# Mutating a minibinder against a Gemmata phage tail assembly chaperone

Target, a phage tail assembly chaperone from Gemmata (possibly a single domain): MTKDDVLRAARGKPVPFEFDGFTCLLRPLSYGERQELFAWGREHAQEQGSGLALQGRLVLMALCDETGVALLEPTDLNQFGGPLVDAIALEITRRNGLDGQGSGEPGKGQSPTTPS

Starting binder, 67 residues: NSPEEIQNEEIREMAIAMLPNLAKEFGLSEELYQKFLSILENPPLPKAFHVFLKTIVEIKRIHAARQ

The predicted pose of the binder on its target:
């Protein structure tokens, strides 16, 4: 087992997602990717188009090939139907515990629980 | 406050800051804007990001229904 094997396992494997006949692989966001996403969002929050850009960035980070490497470039999402982008983004939040399932009670010092 | 609660509050603030441009981009009435603002101001902890993404989806759906 190599260091790369350990790090890949720690980040989580790509897992299939299916919506309305479309299939893809979604992986968990890394710690750094989550921090980068939210830092970007806060920095650009008042810019025109930032909400949709945030949604798109979430999808581009998580949608991957079988080795976990990002599959798409930003302009590729222009070809996706809006409902498909929406479904993928919401599923990513569920899989990363961003829908509140990893919530701890105040003062317990517990780690987030990943729902996926 | 836990790290998760702090992150949730930061996301809430981000979402509220993004809403005016979303409202403009999708032509939300003032009534709808205030409705979504109220939702984003009071999300169940720690669901702020999920609530925000659902809000984006609903805004897009309302806009599409008007086409």
């Amino acid at each position: 087992m190599t260091k790369d094997d350990v790090l890949r396992a720690a980040r989580g494997k790509p897992v299939p997602f299916e919506f309305d006949g479309f299939t893809c692989l979604l992986r968990p966001l890394s710690y750094g990717e989550r921090q980068e996403l939210f830092a970007w969002g806060r920095e650009h929050a008042q810019e025109q188009g930032s909400g949709l850009a945030l949604q798109g960035r979430l999808v581009l980070m998580a949608l991957c090939d079988e080795t976990g490497v990002a599959l798409l470039e930003p302009t590729d999402l222009n070809q996706f139907g809006g409902p498909l982008v929406d479904a993928i983004a919401l599923e990513i939040t569920r899989r990363n515990g961003l829908d509140g399932q990893g919530s701890g009670e105040p003062g317990k010092g517990q780690s987030p629980t990943t729902p996926s | 406050n836990s790290p998760e609660e702090i992150q949730n509050e930061e996301i809430r603030e981000m979402a509220i800051a993004m809403l005016p441009n979303l409202a403009k981009e999708f032509g939300l009435s003032e009534e709808l804007y205030q409705k979504f603002l109220s939702i984003l101001e009071n999300p169940p902890l720690p669901k702020a990001f999920h609530v925000f993404l659902k809000t984006i989806v609903e805004i897009k759906r309302i806009h599409a229904a008007r086409q």

The site is largely helical. Target Leu37, Phe38, Leu54 and Leu58 form a hydrophobic patch, with Arg42 and the Ala45–Gly49 loop along one side and Asp86, Leu90, Thr93 and the Gly97–Gly100 loop along the other. The binder meets it mainly with helices 1 and 3. Every structure and outcome here comes from a prediction model; no binding was measured.

## Helices 1 and 3 over the hydrophobic patch

The first design makes I56R in helix 3, where binder Ile56 rests against target Gly51. Predicted affinity falls sharply, and the model finds no reliable binding mode. Glycine exposes a patch of backbone, which probably suits a compact nonpolar neighbor better than a long, charged one.

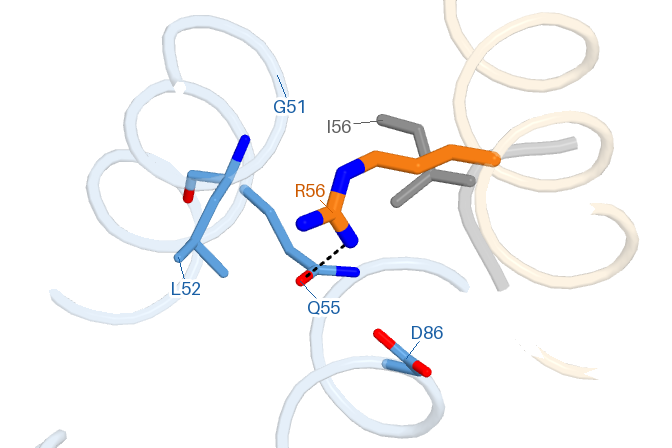
I56R near target Gly51, Leu52, Gln55 and Asp86, with the old side chain gray, the new one orange and target residues blue. Here and below, any dashes link polar atoms that lie close in one sampled model; the text goes by what most predictions agree on, which may be fewer bonds.

Next come E10D, I11T and L53V together. Binder Glu10 forms a salt bridge with target Arg42, Ile11 lies on target Phe38, and Leu53 meets target Ala89 and Thr93. This design is less likely to bind, by the model. Asp10 lacks the salt bridge and Thr11 only grazes Phe38, although Val53 adds target Leu90. Shorter side chains may loosen the fit, but no single mutation can be blamed.

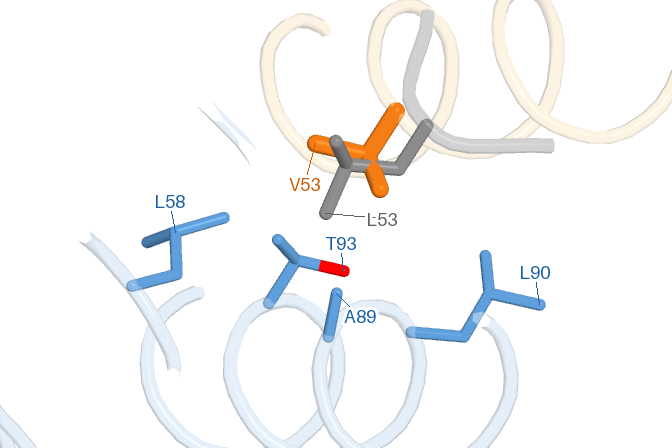
L53V with target Leu58, Ala89, Leu90 and Thr93.

F49R replaces the binder ring that nestles among target Leu37, Phe38, Leu54, Leu58, Thr93 and Leu98. Predicted affinity falls steeply, leaving no trustworthy pose. This greasy pocket likely offers nothing to compensate a buried charge.

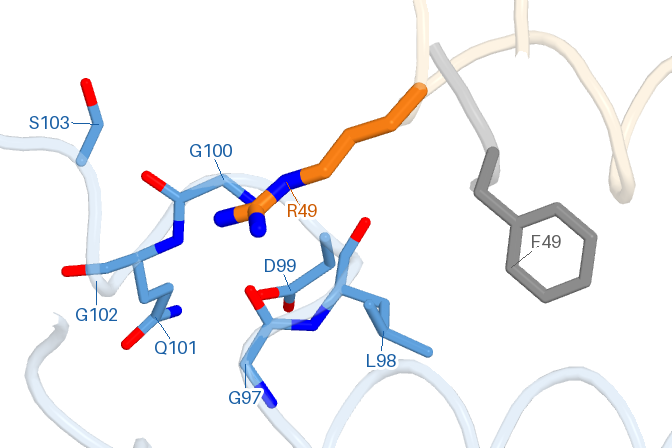
F49R, overlaid on the earlier design's pose, beside target Gly97 through Ser103.

M14N with F49Y changes that same ring along with binder Met14, which covers target Gly41, Arg42 and Leu54. By the model, the pair is far less likely to bind, and its placement is uncertain. Both mutations bring polar groups into nonpolar packing, so either could be responsible.

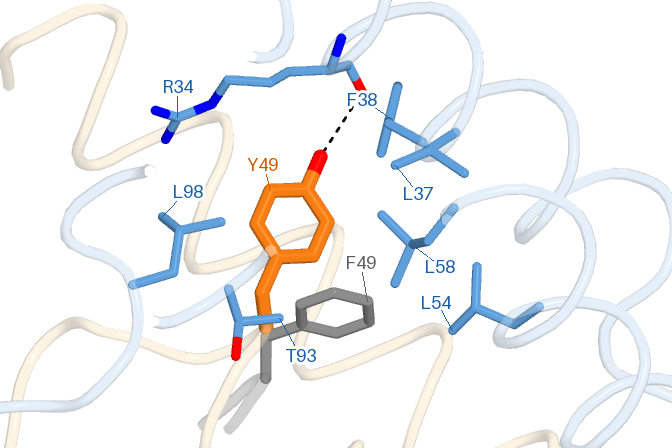
F49Y among target Leu37, Phe38, Leu54, Leu58, Thr93 and Leu98.

F52L trims a binder side chain that leans on target Leu54. Predicted affinity rises, and this becomes the running best. The new leucine hardly reaches Leu54, while binder Leu53 shifts from target Ala89 toward Gln55. The smaller residue may let its neighbors settle, though the contacts alone do not explain the gain.

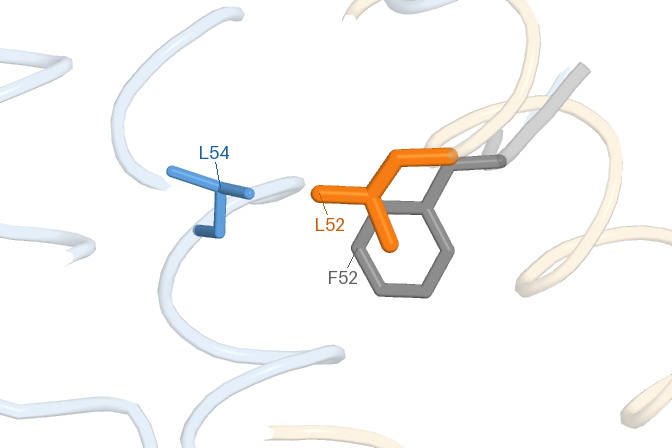
F52L beside target Leu54.

The next design pairs M18N with L53F. Binder Met18 spans target Gly41, Ala45, Ser50 and Leu54, and Leu53 now touches target Gln55, Leu58 and Thr93. Predicted affinity falls a long way, with no dependable pose. Asparagine may leave a nonpolar surface uncovered, or the rigid ring may crowd the target helices.

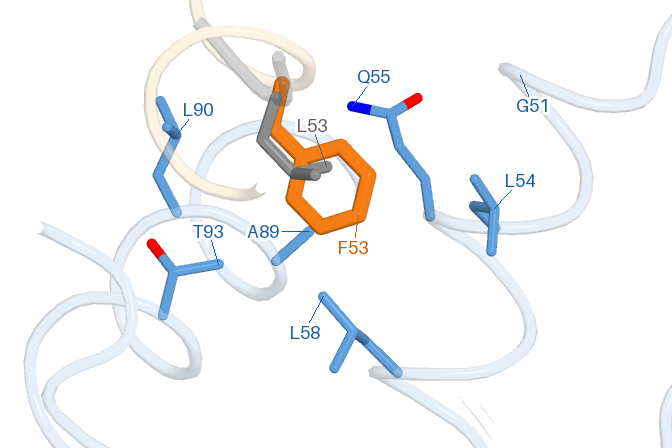
L53F facing target Leu54, Gln55, Leu58, Ala89 and Thr93.

I56Y puts an aromatic ring where binder Ile56 meets target Gly51. The result is much less likely to bind, by the model. Tyr56 adds contacts with target Leu52 and Gln55 and hydrogen bonds to the Leu52 backbone, but binder Asn21 loses its hold on target Glu47 and Gln48. Like arginine, tyrosine may be too large here, making local contacts at the expense of helix 1.

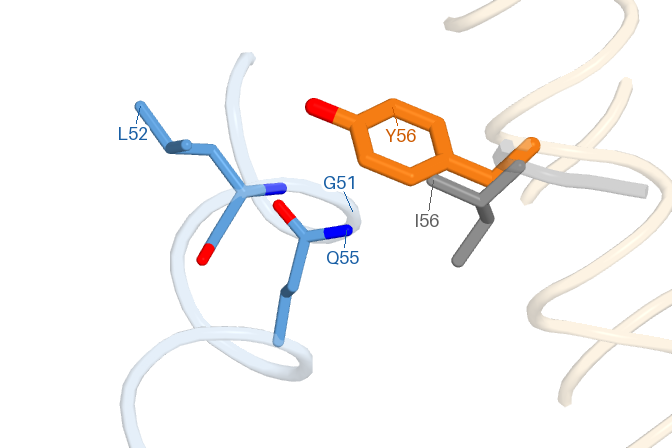
I56Y with target Gly51, Leu52 and Gln55.

## The loops and the rim of the site

I11F, E25D and L52F arrive together. Binder Ile11 sits on target Phe38, Glu25 hydrogen bonds to the target Gly49 backbone, and Leu52 brushes target Leu54. Predicted affinity falls heavily. Phe11 still meets Phe38, Asp25 bonds to target Gln48 instead, and Phe52 regains Leu54, while binder Glu10 loses its salt bridge. Undoing F52L plausibly costs something, and a bulkier residue 11 may disturb its neighbor.

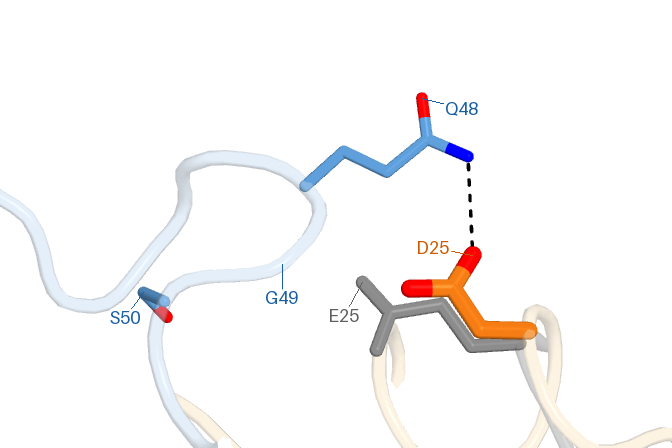
E25D next to target Gln48, Gly49 and Ser50.

K47A and K60R alter two binder lysines. Lys47 lies against target Asp99 and Gly100; Lys60 touches target Leu52, hydrogen bonds to Gln55 and pairs with Asp86. This design is more likely to bind, by the model, and both mutations carry forward. Ala47 still touches Asp99, and Arg60 keeps the salt bridge while bonding to the target Gly82 backbone. Arginine's extra hydrogen bond donors may help, though alanine could contribute too.

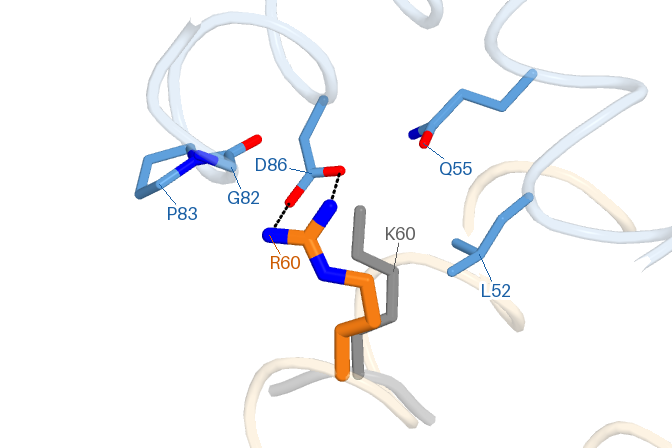
K60R among target Leu52, Gln55, Gly82, Pro83 and Asp86.

## Helix 1's central face and its helix 3 neighbors

M14F and A17Y add two rings to helix 1, where binder Met14 covers target Gly41 and Arg42 and Ala17 skims target Ala45 and Gln46. Predicted affinity falls drastically, and the model cannot place the binder with confidence. The helices probably approach too closely here for so much bulk.

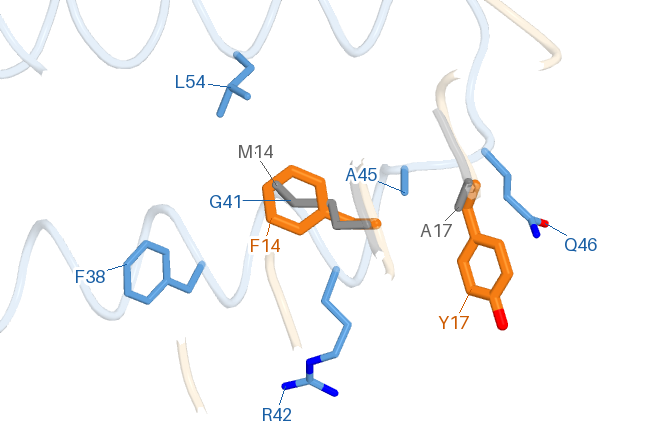
M14F and A17Y opposite target Phe38, Gly41, Arg42, Ala45 and Gln46.

M14Y and I56F change binder residues that each face a target glycine, Gly41 and Gly51 respectively. The model makes this design far less likely to bind and gives it no settled pose. Either ring could hold the binder away from the target backbone.

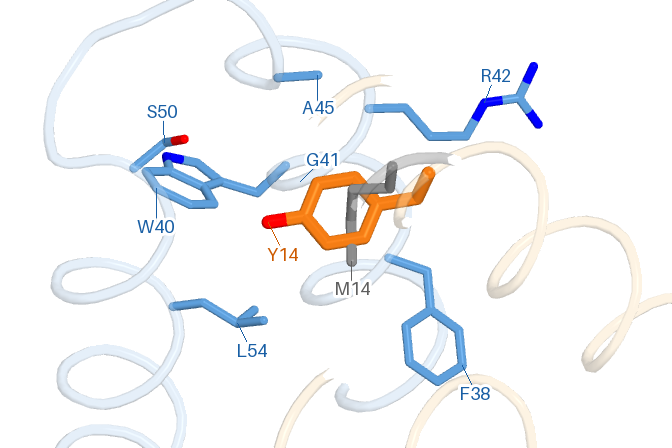
M14Y near target Phe38, Gly41, Arg42, Ala45 and Leu54.

H50G and L53M fall a turn apart on helix 3. Binder His50 hydrogen bonds to target Thr93 and touches Asp99, while Leu53 contacts target Ala89 and Thr93. Predicted affinity rises, making this the running best. Gly50 forms a backbone-to-backbone hydrogen bond with target Leu98, and Met53 reaches target Leu54, Gln55 and Leu58. Removing the histidine may let the target loop approach, and flexible methionine may fit the groove better; their shares are unknown.

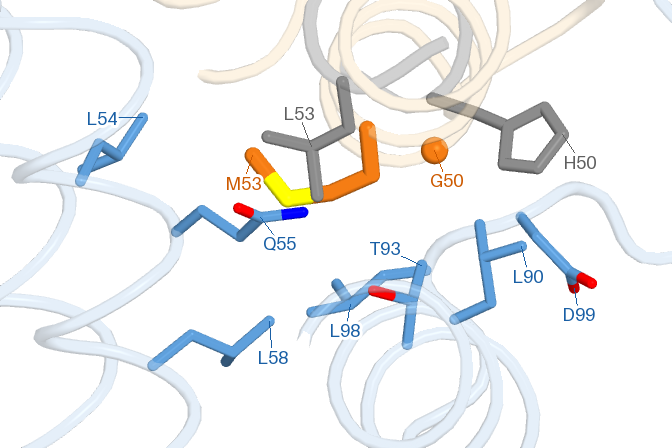
L53M and H50G with target Leu54, Gln55, Leu58, Thr93 and Leu98.

## Around the edges of the interface

F26N, P43R and R60Y come next. Binder Phe26 touches target Leu52, Pro43 has no lasting contact, and Arg60 engages target Gln55, Gly82 and Asp86. Predicted affinity holds about level, so the running best stays. Neither Asn26 nor Arg43 holds a contact, and Tyr60 trades the salt bridge for packing and a backbone hydrogen bond at target Leu52. The tyrosine may make up for what Phe26 supplied.

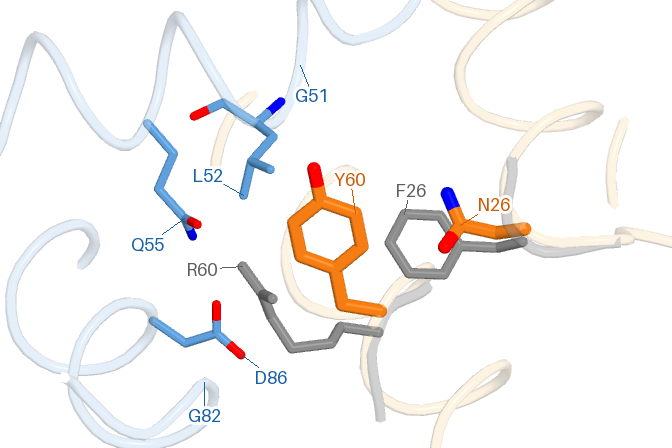
R60Y and F26N around target Gly51, Leu52, Gln55 and Asp86.

M14R with I56V revisits binder Met14, over target Gly41 and Arg42, and Ile56, over target Gly51. Predicted affinity falls sharply, and no convincing pose emerges. A positive charge beside Arg42 is a plausible cause, but valine may also underfill its space.

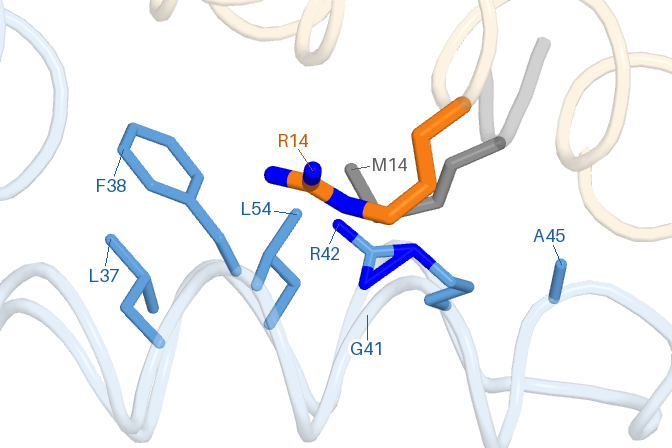
M14R beside target Phe38, Gly41, Arg42 and Leu54.

In E25D with S38G, binder Glu25 starts out touching target Gln48 and bonding to the Gly49 backbone, while Ser38, in helix 2, has no steady partner. The design is about as likely to bind, by the model, and is not kept. Asp25 bonds to Gln48, and Gly38 stays clear of the target. This loop seems to accept either acid, suggesting that E25D was not the main cost alongside I11F and L52F.

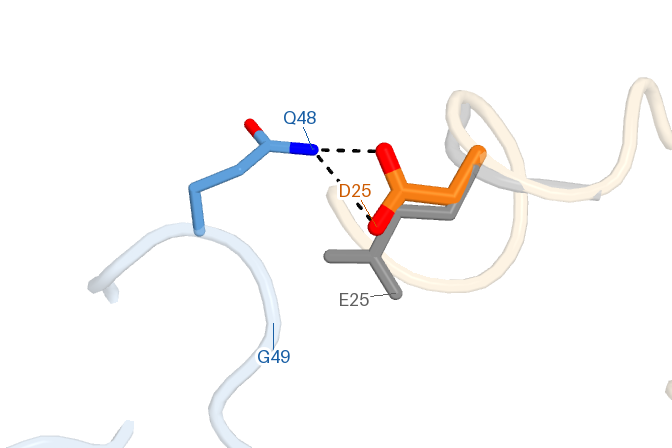
E25D facing target Gln48 and Gly49.

N1P, P46N and V57T change two binder residues without stable target contacts, Asn1 and Pro46, plus Val57, which meets target Asp86 and Leu90. Predicted affinity rises, and all three join the running best. Pro1 remains off the interface, Thr57 keeps valine's partners, and Asn46 forms a backbone hydrogen bond with target Gly100. Replacing proline supplies a backbone NH and frees the loop, which may help, though this mutation is not tested alone.

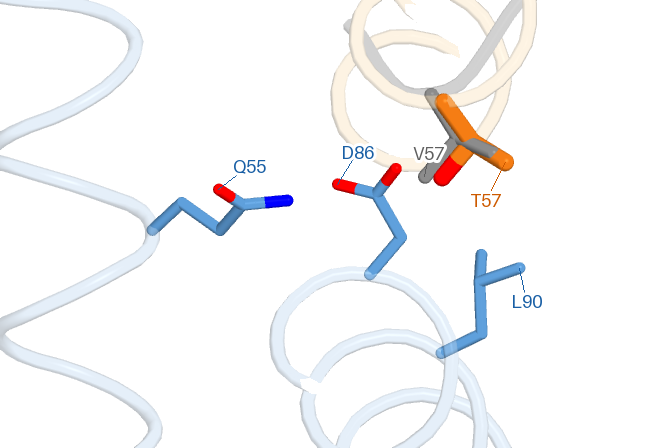
V57T with target Gln55, Asp86 and Leu90.

E10D shortens the binder acid that pairs with target Arg42. Predicted affinity is essentially unchanged, and Glu10 is retained. Asp10 touches Arg42 without a salt bridge, so that bridge appears dispensable here. The earlier loss with E10D, I11T and L53V therefore more likely involves the latter two, although the background differs.

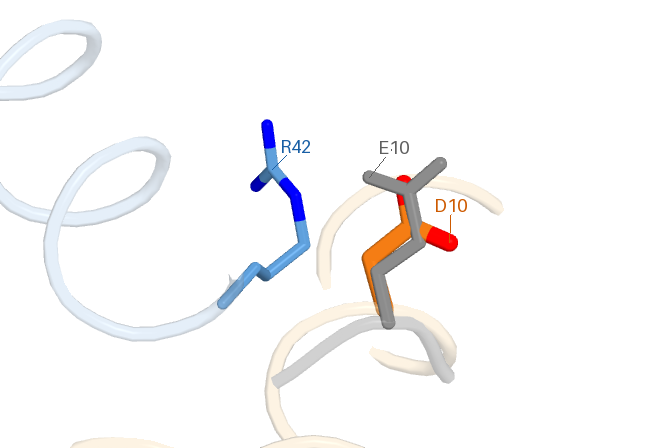
E10D beside target Arg42.

## The whole interface

The best design carries N1P, P46N, K47A, H50G, F52L, L53M, V57T and K60R. Its modelled interface is confident, and its predicted affinity is far above that of the starting binder.

Final binder: PSPEEIQNEEIREMAIAMLPNLAKEFGLSEELYQKFLSILENPPLNAAFGVLMKTITEIRRIHAARQ

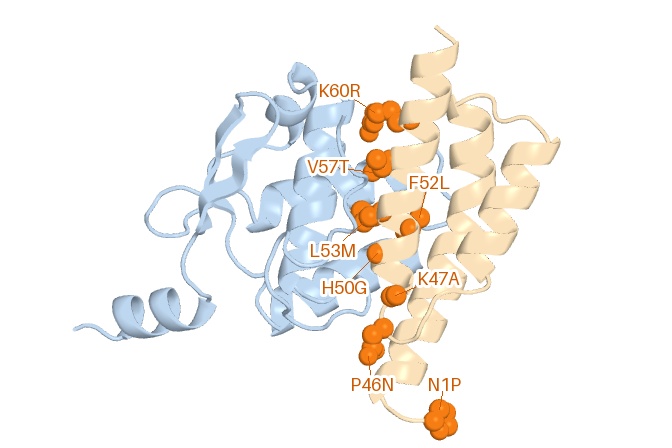
The final complex, with the target pale blue, the binder pale orange and side chains that differ from the start as orange spheres.

The predictions favor a nonpolar core: binder Phe49 in the pocket formed by target Leu37, Phe38, Leu54, Leu58 and Leu98, and Ile56 against target Gly51. They also favor keeping binder Ile11 on target Phe38 and the flexible Met14 and Met18 across target Gly41 and Leu54, though these were only changed in combination. Leucine is preferred to phenylalanine at binder position 52, and methionine suits position 53 when paired with Gly50.

At the rim, the favored designs make backbone hydrogen bonds from binder Asn46 and Gly50 to target Gly100 and Leu98, and from binder Asn21 to target Gln46 and Glu47. Binder Arg60 pairs with target Asp86, though alternatives appear tolerated there, and either acid serves at binder positions 10 and 25. The predictions argue against burying charge or polar groups in the core, and against large side chains opposite the target's Gly41 and Gly51.